Peptide deformylase, here from Pseudomonadota, is the enzyme that removes the formyl group from the N-terminal methionine of newly made bacterial proteins. The site considered is a surface patch where a loop and the start of a helix lie beside strands and a turn from later in the chain. The binder is a nanobody (VHH) of 114 residues. All structures and outcomes described here are computed, and none comes from an experiment.

Target sequence: MIKPIRKMGDPCLLKVSDLVTTEEFGSQGLFDLLTDMEDTMRHLGGVGIAAPQIGVNKQVVIIEYYQKDITRYQDVGDCPRKVIINPVIKAVTEEEEPFFEGCLSVPGLRGEVSRPKSIEYEYFDENGNLHKGADNGFLARVMQHECDHLQGILYPMRMKDMSTLAFINLD

Starting nanobody: QVQLVESGGGLVQVGGSLRLSCVVSGSISDLGMMGWYRQAPGKRREMVADIISLGQTSYAGSVKGRFTISRDNAKKTSYLQMNNVKPEDTGVYYCRLVSGNSYWGQGTQVTVSS

Predicted starting complex, target first:
Amino acid sequence: MIKPIRKMGDPCLLKVSDLVTTEEFGSQGLFDLLTDMEDTMRHLGGVGIAAPQIGVNKQVVIIEYYQKDITRYQDVGDCPRKVIINPVIKAVTEEEEPFFEGCLSVPGLRGEVSRPKSIEYEYFDENGNLHKGADNGFLARVMQHECDHLQGILYPMRMKDMSTLAFINLD
Amino acid sequence: QVQLVESGGGLVQVGGSLRLSCVVSGSISDLGMMGWYRQAPGKRREMVADIISLGQTSYAGSVKGRFTISRDNAKKTSYLQMNNVKPEDTGVYYCRLVSGNSYWGQGTQVTVSS
Repeated sequence: MIKPIRKMGDPCLLKVSDLVTTEEFGSQGLFDLLTDMEDTMRHLGGVGIAAPQIGVNKQVVIIEYYQKDITRYQDVGDCPRKVIINPVIKAVTEEEEPFFEGCLSVPGLRGEVSRPKSIEYEYFDENGNLHKGADNGFLARVMQHECDHLQGILYPMRMKDMSTLAFINLD
Repeated sequence: QVQLVESGGGLVQVGGSLRLSCVVSGSISDLGMMGWYRQAPGKRREMVADIISLGQTSYAGSVKGRFTISRDNAKKTSYLQMNNVKPEDTGVYYCRLVSGNSYWGQGTQVTVSS
């Protein structure tokens, strides 16, 4: 079901999200949450979504994007549907990369955010399988953005230069 | 074959402390989420505490502030430190591992007496 997206200013976006418990893995409640997140993300054209953005403070993220469907980012490639539960992300190097980010919860705006370029991560999929990996491209950027939602952090809170915050369709 | 063995159960006085251990053995390379559950007579098994591989935790409201879950990945062991125990903490305590499949231990009895 498509759910109302929670927008910046809603207190639920500032909460630290709870772990998905061992009891919740394989439950109908978790599958229903994943369906709601997926439907909402696809309806709004997002490349990722975190559960707090639909009012559920659980550590669940979905990322899905295909270059053919994206005009706002060049050469980002494809990420088939990826379910990310209870993630941990760690910067591998001190190197940071600036990138203009947008967010379904901050509609119509974009802003430049510097983040670690290279990360290592681990997470569980919807079946409770542990995944470990590393990335230094667009997926690494999206994962850091979405995992910030699980800590109650929106991208404007990461911005170093607020003068870069602007409406997407200025002209 | 993956096996979970609980130990450290027994009799404890109200307000006292007890430490449960769960050792994972067998062919598993990466431990995932580990948890502790309990079942009182005539009641459903309930989650008590969970911990993921990097140490983040979640607790049932009834034990928060009194119980602490921890893990030692090198020893493939999960611990449940039970402090300030109450009569309602009496039950069989089960260790659980979720790593694709779900694995359960045989349980260890904890009895809180006055």

Numbering runs sequentially along each chain, without an antibody scheme. One side of the site is the target's stretch from Leu19 to Phe25. The other comprises the strand residues Val88, Glu122 and Phe124, the turn around Gly128 and Asn129, and then Leu130 and Lys132.

In the starting model, the nanobody's Tyr37, Asp50 and Arg96 hydrogen-bond to the target's Thr22, and its Val98 rests against the same residue. The nanobody's Met33 lies across target Thr21, Thr22, Phe25 and Phe124, its CDR2 reaches over the strands, and its Asp30 forms a salt bridge with target Lys132. Each candidate is made from, and compared with, the best design so far, called the incumbent.

The first candidate, S99G, is predicted to leave binding essentially unchanged. Ser99, in CDR3, only grazes the target's Gly128 and Asn129, and glycine does the same. The serine hydroxyl appears to contribute little, and the starting design remains the incumbent.

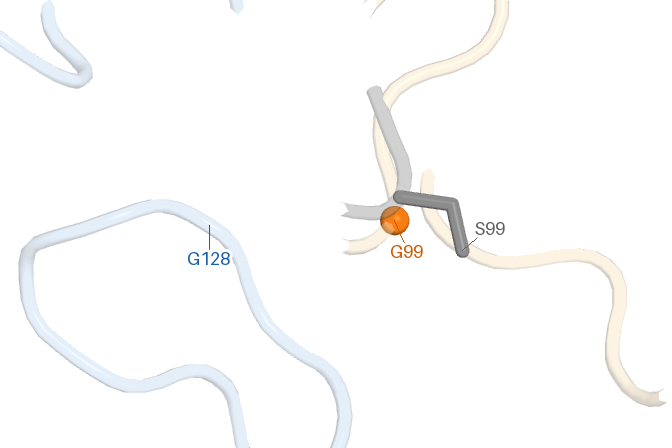
S99G beside the target's Gly128, with the old side chain in gray, the new one in orange and target residues in blue. Throughout, dashed lines are the polar contacts of just the one model drawn; some don't hold up in repeat predictions, and the text doesn't count them.

S53Q+G100N is expected to be a much weaker binder. In CDR2, Ser53 hydrogen-bonds to the target's Glu122, whereas Gln53 here only skims Glu122, Leu130 and Lys132. In CDR3, the light contact of Gly100 with the target's turn becomes an equally light contact of Asn100 with Asn129 and Leu130. The nanobody's Ile52 also loses its hold on target Phe124. The CDR2 contacts thus loosen with nothing to replace them, but this candidate cannot show which substitution is responsible. It is set aside.

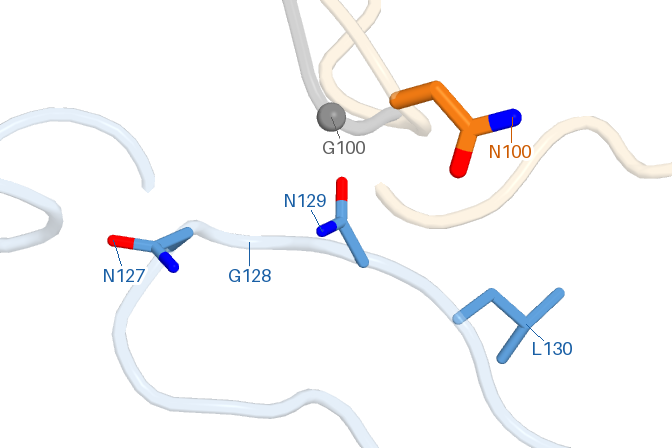
G100N with the target's Asn127, Gly128, Asn129 and Leu130.

The calculation strongly disfavors S58L+V98K. Ser58 in CDR2 sits at the fringe of the target's Leu19 and Thr21, and Val98 in CDR3 presses against target Thr22. With both replaced, the nanobody cannot be placed reliably, so there are no new contacts to read. Leucine may be too bulky, or lysine may put a charge where a compact nonpolar group fits, and the two possibilities are not separated. The incumbent stays.

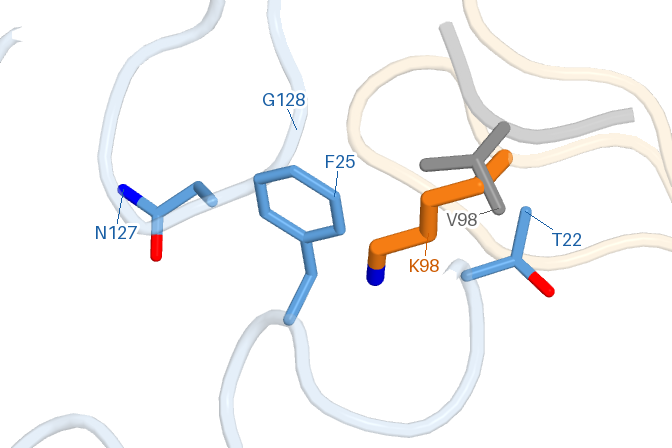
V98K with the target's Thr22, Phe25, Asn127 and Gly128.

I52T+S53Q is predicted to improve binding. These CDR2 neighbors redistribute their contacts. Ile52 lies against the target's Phe124, while the smaller Thr52 meets target Leu19 instead. Gln53 keeps the hydrogen bond that serine makes to target Glu122 and also lays its longer side chain against Phe124 and Leu130. A plausible reading is that threonine leaves room for glutamine to make both polar and nonpolar contacts, which it does not manage in the earlier candidate containing Ile52 and Asn100. The gain belongs to the pair, and both substitutions enter the incumbent.

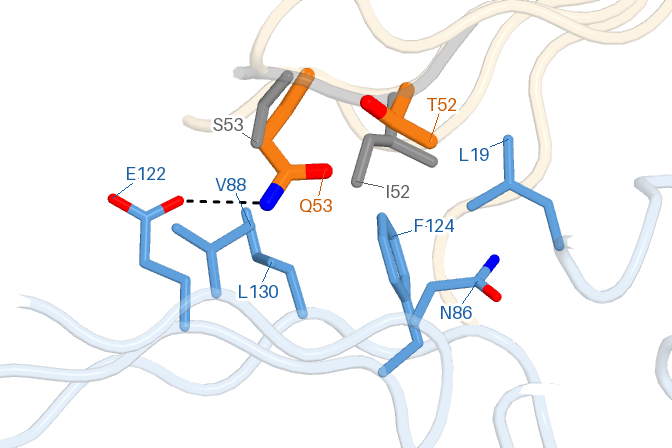
I52T+S53Q with the target's Leu19, Val88, Glu122, Phe124 and Leu130.

On this background, G100N alone is predicted to destabilize the complex severely. In the incumbent, the backbone of Gly100 hydrogen-bonds to the backbone of the target's Gly128 and also to Asn129. Asn100 makes neither bond and merely brushes Asn129. Farther away, the nanobody's Met33 loses contact with target Thr21, and its Gln53 with target Leu130. Having no side chain probably lets CDR3 come close to the turn, which could also account for the earlier result with Asn100. Glycine is retained.

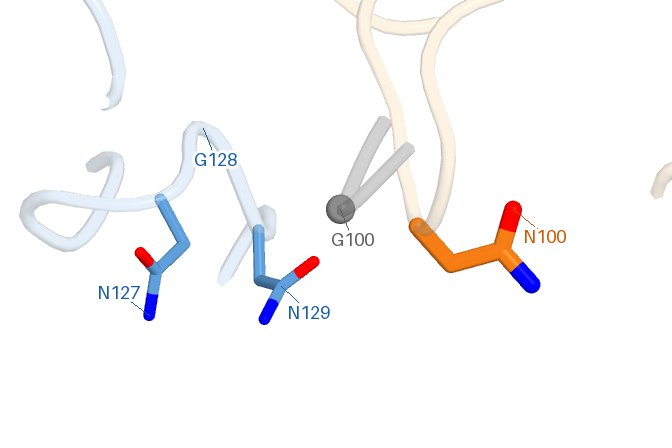
G100N with the target's Asn127, Gly128 and Asn129.

L31P is predicted to diminish binding sharply. Leu31, in CDR1, has only a glancing contact with the target's Leu130, and proline has no consistent contact at all. The nanobody's Leu54 gains contact with target Glu122, but these small changes do not explain so large a drop. Proline restricts the backbone and removes its amide hydrogen, so it may distort the loop that carries Asp30 and Met33. The substitution is not kept.

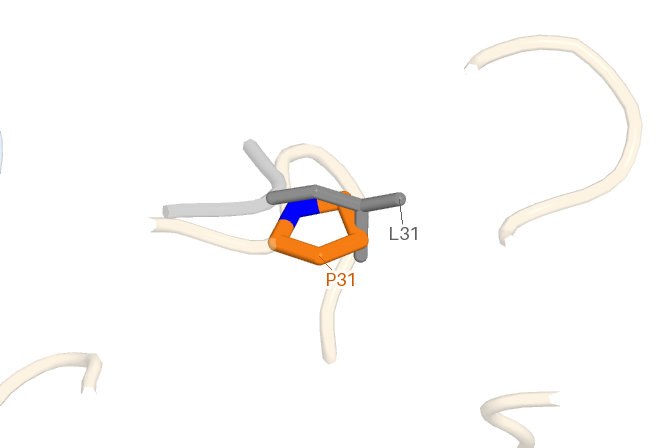
L31P, with no target residue close enough to be drawn.

With M34Y, the nanobody is expected to be a far weaker binder. Met34, at the end of CDR1, scarcely reaches the target's Thr22, yet the tyrosine variant has no dependable binding pose. This position usually points into the core of an antibody domain, where a rigid aromatic ring could disturb the support for neighboring Met33. That is an inference from the fold, since the contacts offer no explanation. Methionine stays.

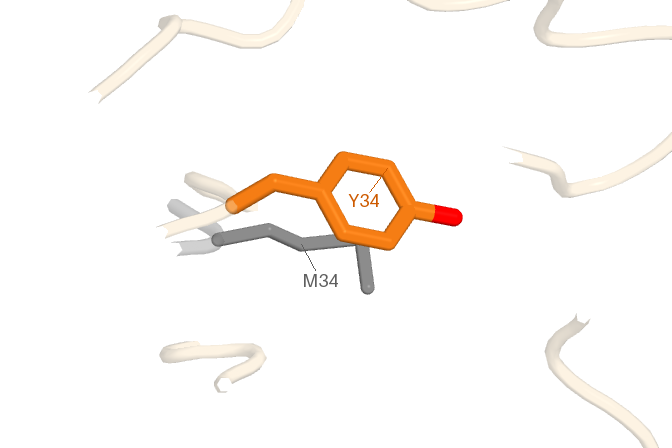
M34Y, with no target residue near enough to appear.

S58A is favored by the calculation. Serine and alanine both make only marginal contact with the target's Leu19 and Thr21, so no new interaction accounts for the gain. Removing a hydroxyl that has no bonding partner on the target may suit this partly nonpolar edge, and alanine does so without the bulk of the leucine tried earlier. Ala58 joins Thr52 and Gln53 in the incumbent.

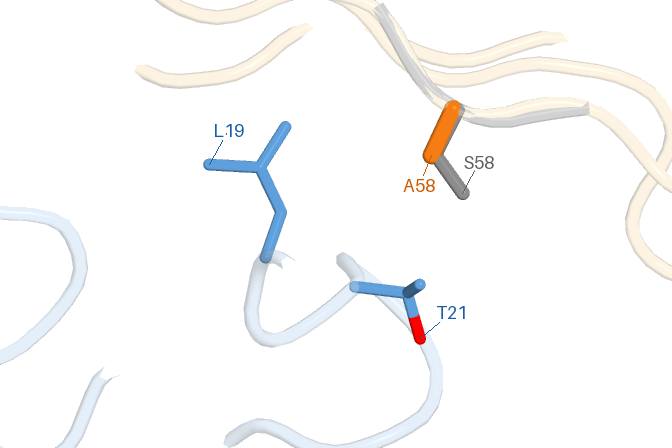
S58A with the target's Leu19 and Thr21.

D50Q is predicted to impair binding greatly. Asp50, at the base of CDR2, fits against the target's Thr21 and Thr22 and hydrogen-bonds to both the backbone and the side chain of Thr22. With glutamine, the model finds no convincing arrangement of the complex. Glutamine can form hydrogen bonds, but it is longer and uncharged, and probably cannot reproduce the geometry of the short carboxylate. The incumbent keeps Asp50.

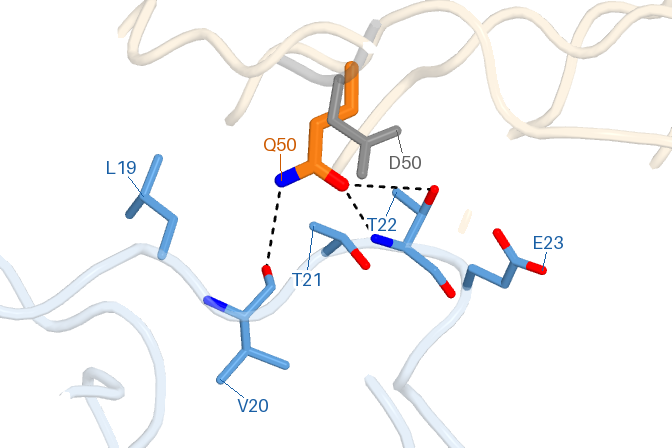
D50Q with the target's Leu19, Val20, Thr21, Thr22 and Glu23.

D50T+L54R is also heavily disfavored by the calculation. It replaces both the aspartate bonded to the target's Thr22 and the CDR2 leucine lying against target Val88 and Glu122, and no trustworthy pose results. Threonine is small and polar, but its hydroxyl is an unlikely stand-in for a carboxylate. Arginine might in principle pair with Glu122, though it also brings length and charge next to the nonpolar Val88. The effects cannot be disentangled, and neither substitution is kept.

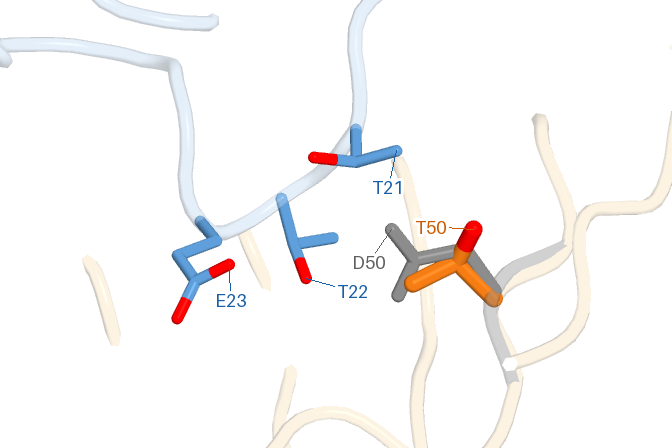
D50T, overlaid on the incumbent's pose, with the target's Thr21, Thr22 and Glu23.

A large loss of binding is predicted for D50H. Again the modeled complex is too uncertain to show what replaces the aspartate's bonds to the target's Thr22. Histidine offers donor and acceptor atoms, but on a bulky ring without negative charge, which suggests that polarity alone is insufficient here. The incumbent is unchanged.

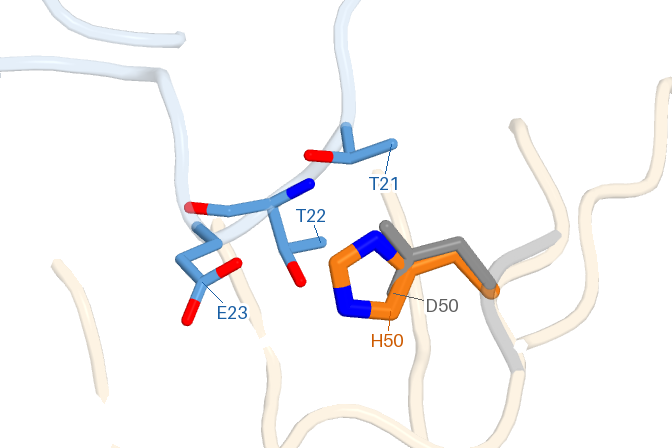
D50H, superposed on the incumbent's pose, with the target's Thr21, Thr22 and Glu23.

Q53T+Q56E is predicted to destabilize the complex markedly. Thr53 gives up the hydrogen bond to the target's Glu122 and the close fit against Phe124 and Leu130, leaving only faint contact with each. Glu56, also in CDR2, lies against target Leu19 just as Gln56 does, and the nanobody's Val98 gains contact with target Gly128. The shorter reach of threonine is the visible change, but the new negative charge beside a leucine could also be costly. Both glutamines stay.

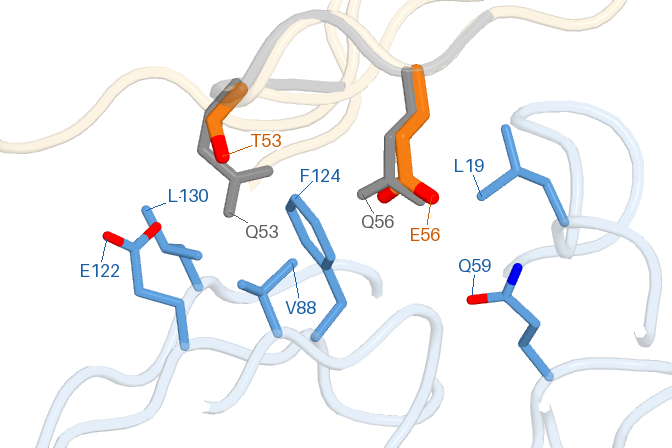
Q53T+Q56E with the target's Leu19, Val88, Glu122, Phe124 and Leu130.

The L54V candidate is expected to be a stronger binder. Leu54 contacts the target's Val88 and Glu122, whereas valine keeps only the contact with Val88. The smaller side chain may preserve the useful nonpolar pairing while crowding the glutamate less, which could matter because the nanobody's Gln53 bonds to that carboxylate. Val54 is carried forward in the new incumbent.

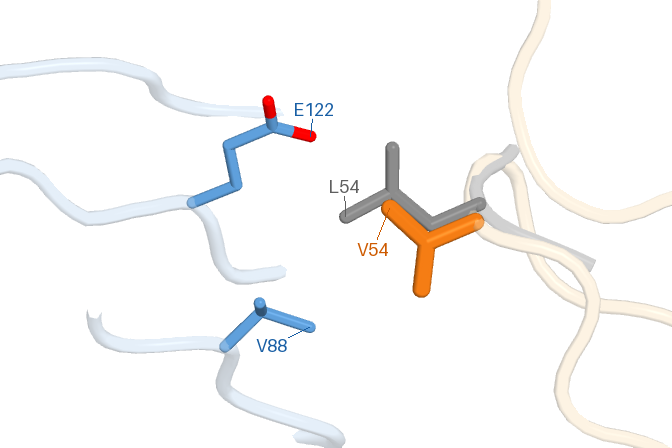
L54V with the target's Val88 and Glu122.

D50I is predicted to diminish binding drastically. The isoleucine side chain cannot make the hydrogen bonds that aspartate forms with the target's Thr22, and the nanobody again lacks a credible pose. Together with glutamine, histidine and, less cleanly, threonine, this points to a need for the particular size and bonding pattern of aspartate. Asp50 remains.

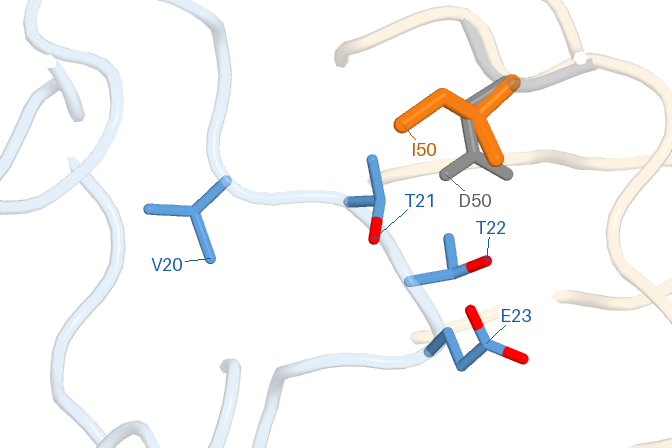
D50I, placed on the incumbent's pose, with the target's Val20, Thr21, Thr22 and Glu23.

The calculation disfavors Q56P. Proline rests against the target's Leu19 as glutamine does, so the contacts leave the decline unexplained. Its ring may constrain the CDR2 backbone that positions Gln53 and Val54. The incumbent retains Gln56.

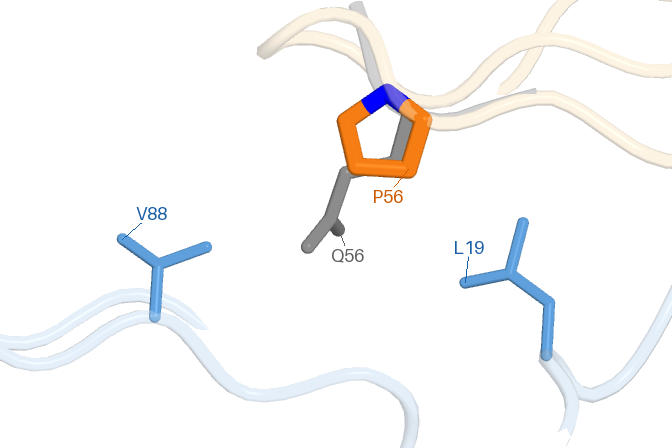
Q56P with the target's Leu19 and Val88.

G32Q is predicted to impair binding substantially. Gly32, in CDR1, only just reaches the target's Phe124, while glutamine settles against Phe124 and Leu130 and hydrogen-bonds to the Leu130 backbone. The nanobody's Ala58 also gains contact with target Leu19. However, its Gly100 loses the backbone-to-backbone bond with target Gly128 and bonds to Asn129 instead. The added side chain may nudge the nanobody out of its preferred position, or CDR1 may need the flexibility of glycine. Despite the new contacts, the substitution is not kept.

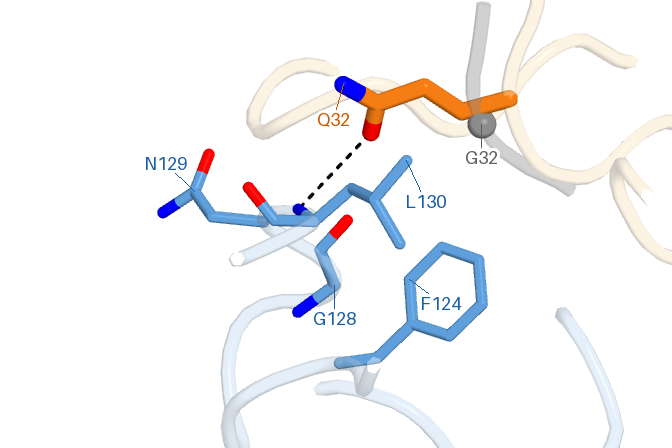
G32Q with the target's Phe124, Gly128, Asn129 and Leu130.

The best design overall is the last incumbent, which differs from the start by I52T+S53Q+L54V+S58A, all in CDR2. It is expected to be a much stronger binder than the starting nanobody, and its interface is modeled with confidence.

Final nanobody: QVQLVESGGGLVQVGGSLRLSCVVSGSISDLGMMGWYRQAPGKRREMVADITQVGQTAYAGSVKGRFTISRDNAKKTSYLQMNNVKPEDTGVYYCRLVSGNSYWGQGTQVTVSS

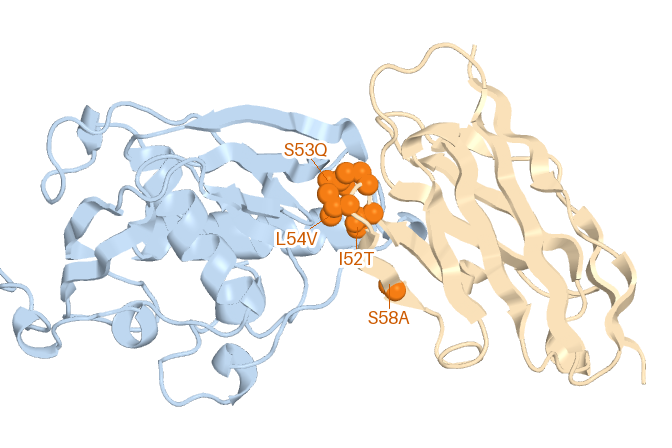
The final complex, with the target in pale blue, the nanobody in pale orange and the side chains that differ from the start as orange spheres.

The predictions favor a binder anchored on the target's Thr22. Asp50 supplies a short carboxylate for hydrogen bonding there, joined by Tyr37 and Arg96, while Met33, Met47 and Val98 provide nonpolar cover over target Thr21, Thr22 and Phe25. Backbone pairing with target Gly128 appears to need glycine at binder position 100, and Asp30 supplies a negative charge opposite target Lys132. Of these, only Asp50 and Gly100 are tested by single substitutions, so the other roles rest mainly on modeled contacts.

Over the strands, the calculation favors Gln53 together with the small Thr52, giving a side chain long enough to bond to target Glu122 while lying against Phe124 and Leu130. It prefers a compact nonpolar valine at binder position 54, facing target Val88, and alanine at position 58, near target Leu19 and Thr21. It argues against replacing Asp50, adding a side chain at Gly32 or Gly100, placing proline at position 31 or 56, and putting an aromatic ring at position 34. In these models, preserving the anchoring hydrogen bonds with side chains that fit matters more than adding contacts.